The binder, a nanobody, covered a patch on a bacterial PhoP family transcriptional regulator made up of a largely hydrophobic helix face, the first residues of the chain, and a strand and charged loops near its far end.

Target sequence: MSLSPTEFTLLRYFVINAGTVLSKPKILDHVWRYDFGGDVNVVESYVSYLRRKIDTGEKRLLHTLRGVGYVLREPR

Starting design: QVQLQESGGGLVQAGGSLRLSCAASGITSDIYIMAWYRQTPGKQRERIAIITSRGKISYVDSVKGRFTISRDDAKNTMYLQMNSLIPEDTAVYYCNLLDLERHQVDRFWGRGTQVTVSS

Predicted structure:
């Protein structure tokens, strides 16, 4: 399965940091080194893209913690 | 090419233990997730545990405290120690690799090993 460069960088960051909650600003800084003044929802969009490509079924790995960020782990 | 081969399945009485192995060959990437899945007839495969290339481990609640995933890097082998087995653990157990290399994500499966837990 082919990922865009951005999707791949995002997934790699989650896998390296599995079990650690990553804030949206941390993800933005790591994956998007420059702020191009675009859509403020870019992190949310790319997490959605990853979920559709690699994280299907009822027991998902990528989890949203509202107001905090995202984490890769088994569901509780 | 990545190849995965499970072993260690069999018949065991409830309360017993088994240790599954997944021998891996052909892994060239430094970032991956290995996982154990299980499948009962008529249901979709269920992922129950993961271990990453960085050693991060996570379990679903139904096996937490009873199953232990581990990896021996020298042998390129992943293990699943299954303790306190119950009949509901009866399934075909599959080894899975999600491999990240050069903007590609590839998923590899083993053939599966049957675990049967009798009451």
């Amino acid at each position: 399965m082919s990922l865009s460069p951005t999707e791949f960088t995002l997934l790699r960051y989650f896998v390296i940091n599995a079990g650690t909650v990553l804030s949206k600003p941390k993800i933005l800084d790591h994956v998007w080194r420059y702020d191009f003044g675009g859509d403020v929802n870019v992190v949310e969009s790319y997490v959605s893209y990853l979920r559709r490509k690699i994280d299907t079924g009822e027991k998902r790995l990528l989890h949203t913690l509202r107001g905090v960020g995202y984490v890769l782990r088994e569901p509780r | 090419q990545v190849q995965l081969q499970e072993s260690g399945g069999g018949l065991v009485q409830a309360g017993g233990s088994l240790r599954l192995s997944c021998a891996a060959s052909g892994i060239t990437s430094d970032i991956y997730i290995m996982a154990w899945y299980r499948q009962t007839p008529g249901k979709q495969r269920e992922r129950i545990a993961i271990i990453t290339s960085r050693g991060k481990i996570s379990y679903v609640d139904s096996v937490k405290g009873r199953f232990t995933i581990s990896r021996d890097d020298a042998k390129n082998t992943m293990y699943l120690q299954m303790n306190s087995l119950i009949p509901e653990d009866t399934a075909v157990y599959y080894c899975n690799l999600l491999d990240l290399e050069r903007h590609q994500v590839d998923r590899f499966w083993g053939r599966g090993t049957q675990v049967t837990v009798s009451s």

Residues are numbered sequentially along each chain, not by an antibody scheme. All structures and binding effects here were computed rather than measured. Each candidate made one change to the binder and was compared with the working design, the best one up to that point.

## Candidate 1: S58->A

Bottom line on S58->A: much poorer predicted binding. In CDR2, S58 had lain against the target's R73 and E74 and hydrogen-bonded to the E74 backbone. With alanine, no reliable binding pose emerged. Since alanine is serine without its hydroxyl, that hydrogen bond was probably an important anchor.

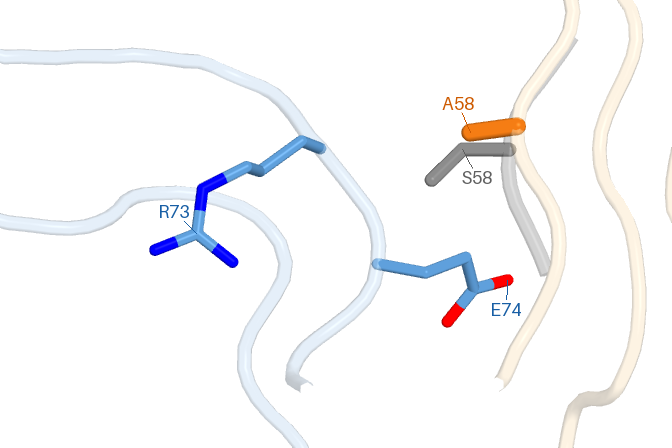
S58->A beside the target's R73 and E74, with the old side chain in gray, the new one in orange and target residues in blue. Dashes in these pictures mark polar contacts in a single prediction; the text counts only contacts that most of the models share.

## Candidate 2: I31->E

Once I31->E was introduced, the predicted interaction weakened. In CDR1, I31 had rested on the target's helix at R12, V15 and I16. Glutamate still reached R12 and I16 and formed a salt bridge with R12, but lost V15. The binder's D30 also paired with R12, and its V105 met the target's M1. These gains apparently did not repay the cost of putting a charge beside hydrophobic residues.

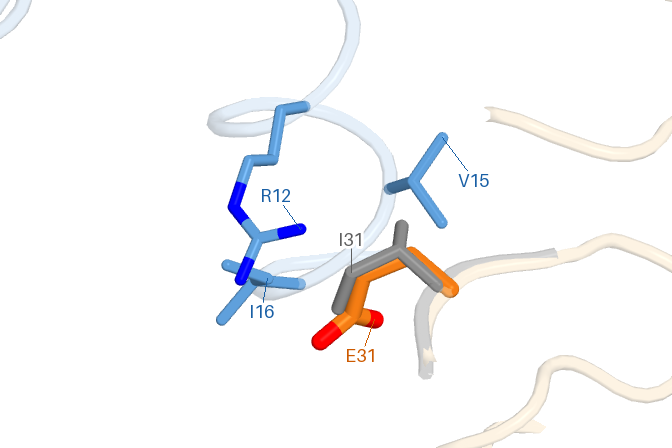
I31->E with the target's R12, V15 and I16.

## Candidate 3: H103->A

The binder was modified through H103->A, and its predicted affinity fell. This CDR3 residue kept its backbone hydrogen bond to the target's L3 and its contact with F8, but no longer reached P5. The binder's neighboring Q104 also stopped packing against the target's S2. Backbone pairing can survive the removal of a side chain, so the loss likely came from the surface the histidine ring had covered.

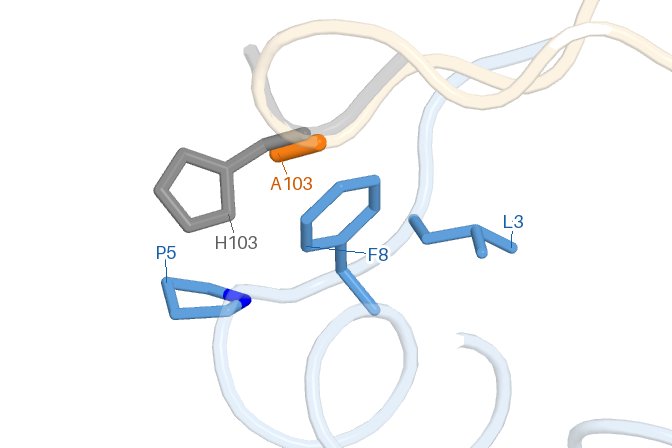
H103->A with the target's L3, P5 and F8.

## Candidate 4: S58->Y

Incorporating S58->Y was predicted to reduce affinity sharply. Serine's fit against the target's R73 and E74 gave way to a complex that could not be modelled with confidence. Tyrosine has a hydroxyl too, but at the end of a large ring, probably too far out to make the same backbone hydrogen bond.

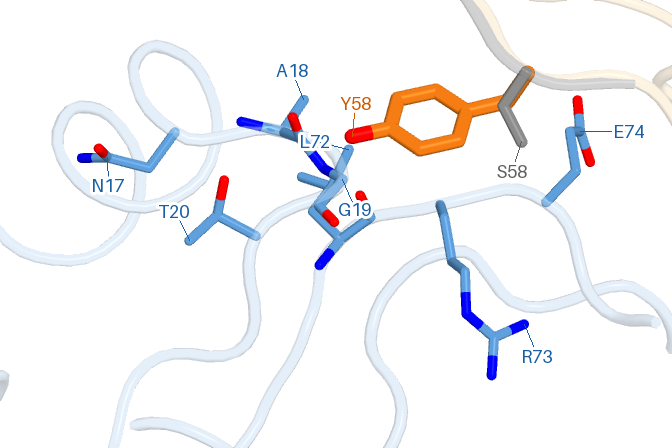
S58->Y laid onto the earlier design's pose, with the target's N17, A18, G19, T20, L72, R73 and E74.

## Candidate 5: L100->Y

Bottom line on L100->Y: a large drop in predicted binding. L100, in CDR3, had nestled against F8, L11 and R12 on the target's helix. The tyrosine variant had no dependable pose, which suggests that a longer, rigid side chain with a polar tip did not fit there.

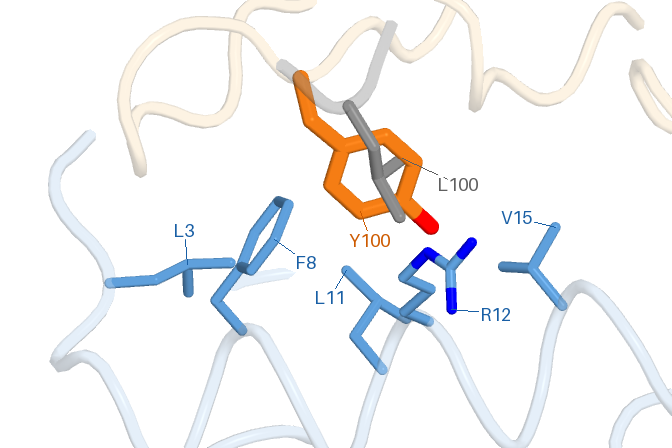
L100->Y with the target's L3, F8, L11, R12 and V15.

## Candidate 6: Q104->E

With Q104->E in place, the modelled interaction weakened. Q104, in CDR3, had hydrogen-bonded to the target's S2 and packed against it, whereas glutamate only grazed M1, S2 and F8. The two side chains are nearly the same shape, so the likely cause was trading an amide, which can donate hydrogen bonds, for a negative group that only accepts them.

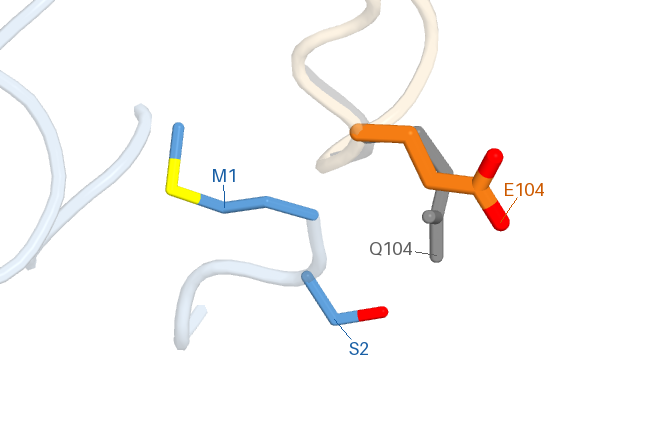
Q104->E with the target's M1 and S2.

## Candidate 7: Q104->R

Through Q104->R, the binder's predicted affinity rose. Arginine preserved the hydrogen bond to the target's S2, though not glutamine's packing there, and the binder's D106 gained a hydrogen bond to the backbone of the target's M1. A long hydrogen-bond donor seemed to suit this spot, perhaps by helping CDR3 settle along the start of the target chain. The change was carried into the working design.

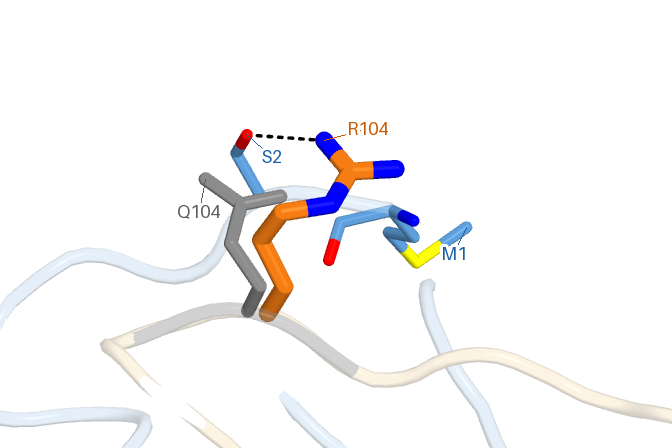
Q104->R with the target's M1 and S2.

## Candidate 8: I31->D

Incorporating I31->D was expected to cut affinity severely. Where isoleucine had covered the target's R12, V15 and I16, aspartate yielded no trustworthy pose. It carries glutamate's charge on a shorter arm, which plausibly held that charge near the hydrophobic surface with less carbon to pack against it.

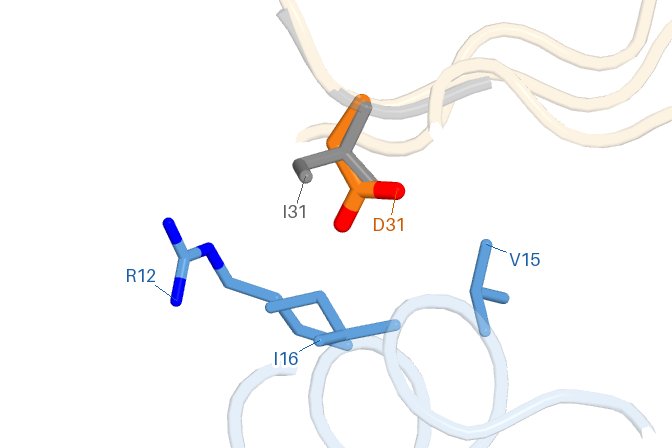
I31->D laid onto the earlier design's pose, with the target's R12, V15 and I16.

## Candidate 9: R102->N

Bottom line on R102->N: improved predicted binding. Both the old and new side chains at this CDR3 position only brushed the target's F8, so the contacts did not explain the gain. An effect on the loop's shape or charge was possible but unproven. N102 joined R104 in the working design.

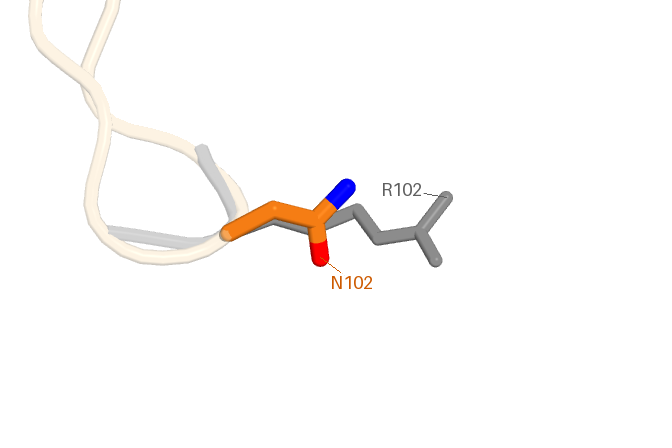
R102->N, with no target residue close enough to be drawn.

## Candidate 10: L100->Y

Once L100->Y was introduced again, now alongside R104 and N102, the predicted interaction weakened greatly. Leucine had still been seated on the target's F8, L11 and R12, and tyrosine again left the binder without a credible pose. The nearby changes had evidently not made the ring any easier to accommodate.

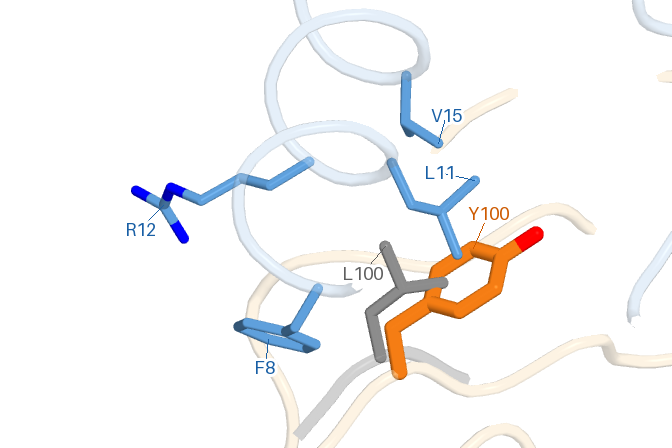
L100->Y with the target's F8, L11, R12 and V15.

## Candidate 11: T52->S

The binder was altered through T52->S, and its computed affinity fell steeply. T52, in CDR2, had pressed against the target's V15, which serine scarcely reached. The binder's S58 also lost its packing on the target's R73, although the binder's V105 gained contact with M1 and L11. Serine keeps threonine's hydroxyl but lacks its methyl, so that small hydrophobic group probably helped seat CDR2.

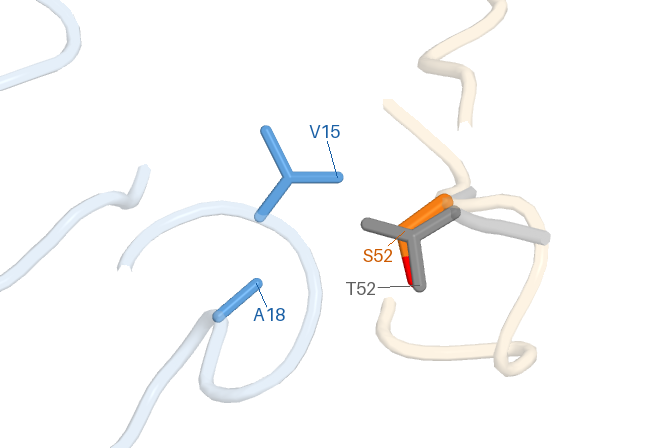
T52->S with the target's V15 and A18.

## Candidate 12: L100->G

Incorporating L100->G was predicted to lower affinity greatly. Leucine's packing on the target's F8, L11 and R12 dwindled to a faint touch on F8, and the binder's R104 lost its hydrogen bond to S2. New contacts, from the binder's D30, L98 and V105 to the target's R12, I54 and M1 respectively, did not compensate. Glycine likely left a gap and loosened the loop, so this site seemed to tolerate neither too little side chain nor too much.

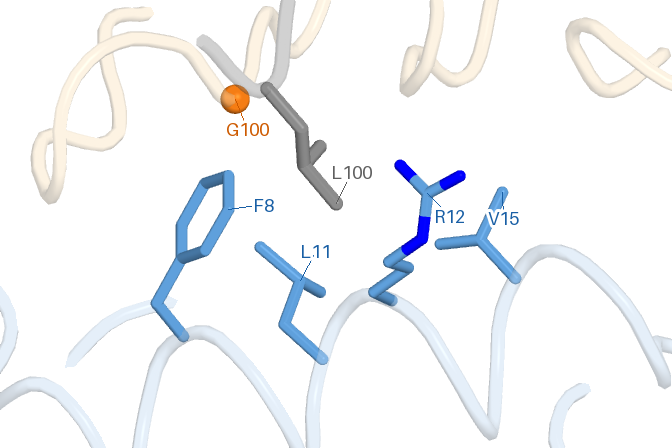
L100->G with the target's F8, L11, R12 and V15.

## Candidate 13: Y32->H

Bottom line on Y32->H: predicted binding about the same. Either ring at this CDR1 position made only glancing contact with the target's V15, so there was presumably little to gain or lose. The working design kept Y32.

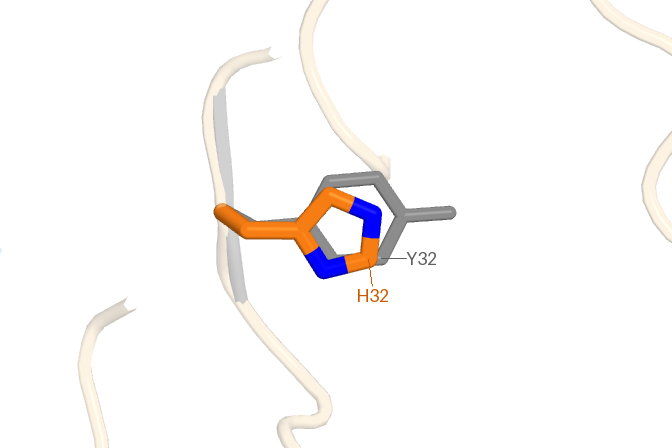
Y32->H, with no target residue close enough to be drawn.

## Candidate 14: S58->T

After S58->T was introduced, the modelled interaction weakened. Threonine retained serine's packing on the target's R73 and E74 and the hydrogen bond to the E74 backbone, but the binder's I50 lost contact with E74. Keeping a short hydroxyl may explain why this cost less than alanine or tyrosine, while the extra methyl may have disturbed a close fit.

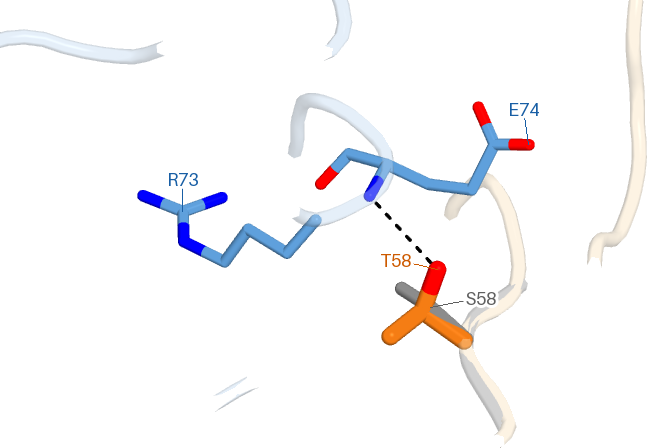
S58->T with the target's R73 and E74.

## Candidate 15: E101->F

The binder was modified through E101->F, and its predicted affinity held roughly steady. Glutamate and phenylalanine both merely skimmed the target's F8. So different a side chain having so little effect suggests that this CDR3 position lay at the margin of the interface. E101 stayed.

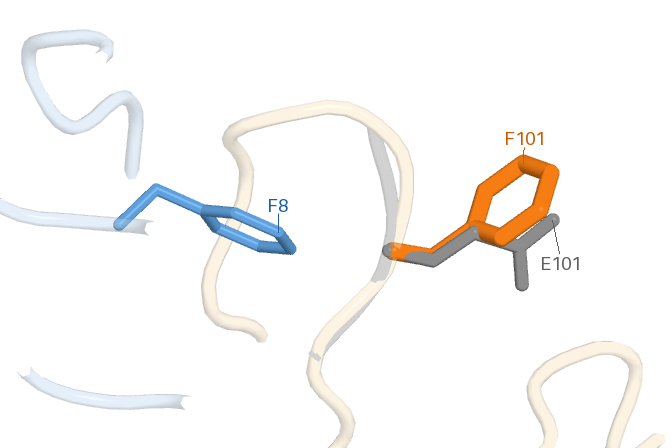
E101->F with the target's F8.

## Candidate 16: T52->L

Incorporating T52->L was expected to reduce affinity drastically. Threonine had fitted against the target's V15, but with leucine no convincing pose was found. Taken with the serine result, this pointed to a need for threonine's particular size and branching, rather than simply more hydrophobic surface.

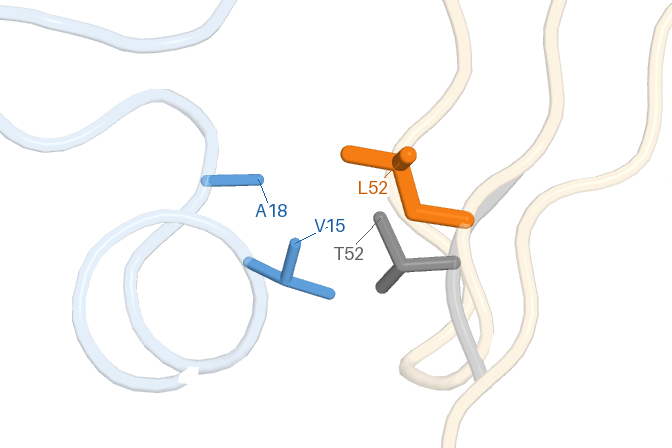
T52->L with the target's V15 and A18.

## Candidate 17: I31->T

Bottom line on I31->T: predicted binding essentially unaffected. Threonine gave up isoleucine's contact with the target's I16 but kept R12 and V15 and added a hydrogen bond to R12, while the binder's D30 formed a salt bridge with that arginine. Unlike the acidic replacements, threonine is uncharged and branched like isoleucine, which may be why the trade came out even. The working design kept I31.

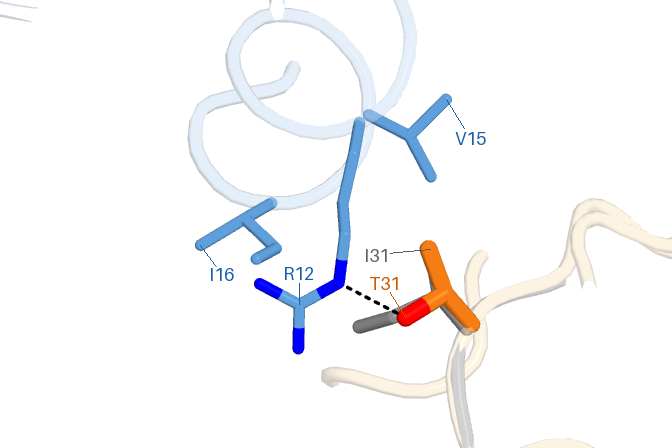
I31->T with the target's R12, V15 and I16.

## What the predictions favored

The best design overall carried Q104->R and R102->N. Its predicted binding was far better than the starting design's, and its interface was modelled with moderate confidence.

Final design: QVQLQESGGGLVQAGGSLRLSCAASGITSDIYIMAWYRQTPGKQRERIAIITSRGKISYVDSVKGRFTISRDDAKNTMYLQMNSLIPEDTAVYYCNLLDLENHRVDRFWGRGTQVTVSS

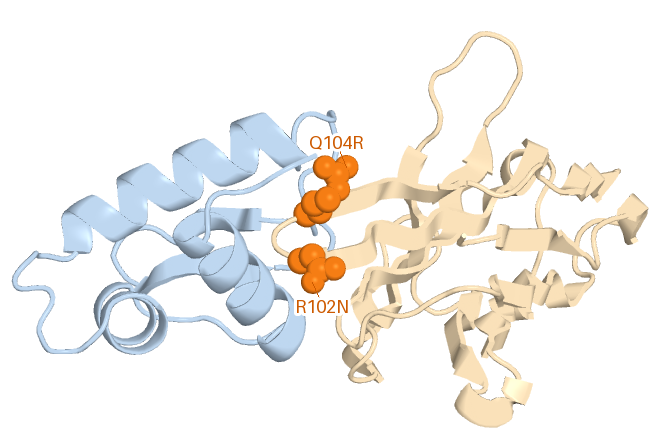
The final complex, with the target in pale blue, the binder in pale orange and the side chains that differ from the start as orange spheres.

On the target's helix, the predictions favored closely fitted, uncharged side chains: the binder's L100 against F8, L11 and R12, its T52 against V15, and isoleucine or threonine at its position 31 against R12 and V15.

At the start of the target chain, they favored the binder's H103 covering P5 and F8, and its R104 hydrogen-bonding to S2, while its H103 and V105 paired backbone to backbone with the target's L3 and M1. Asparagine was preferred at binder position 102 for reasons the contacts left open, and positions 32 and 101 tolerated the replacements tried.

Near the target's far end, they favored serine at binder position 58, bonded to the E74 backbone. The framework's E46 and R47 formed salt bridges with the target's K59 and E74, though their importance went untested.

The changes to avoid, by these predictions, were negative charges at binder positions 31 and 104, removal of the ring at 103, and either more or less bulk at 52, 58 and 100.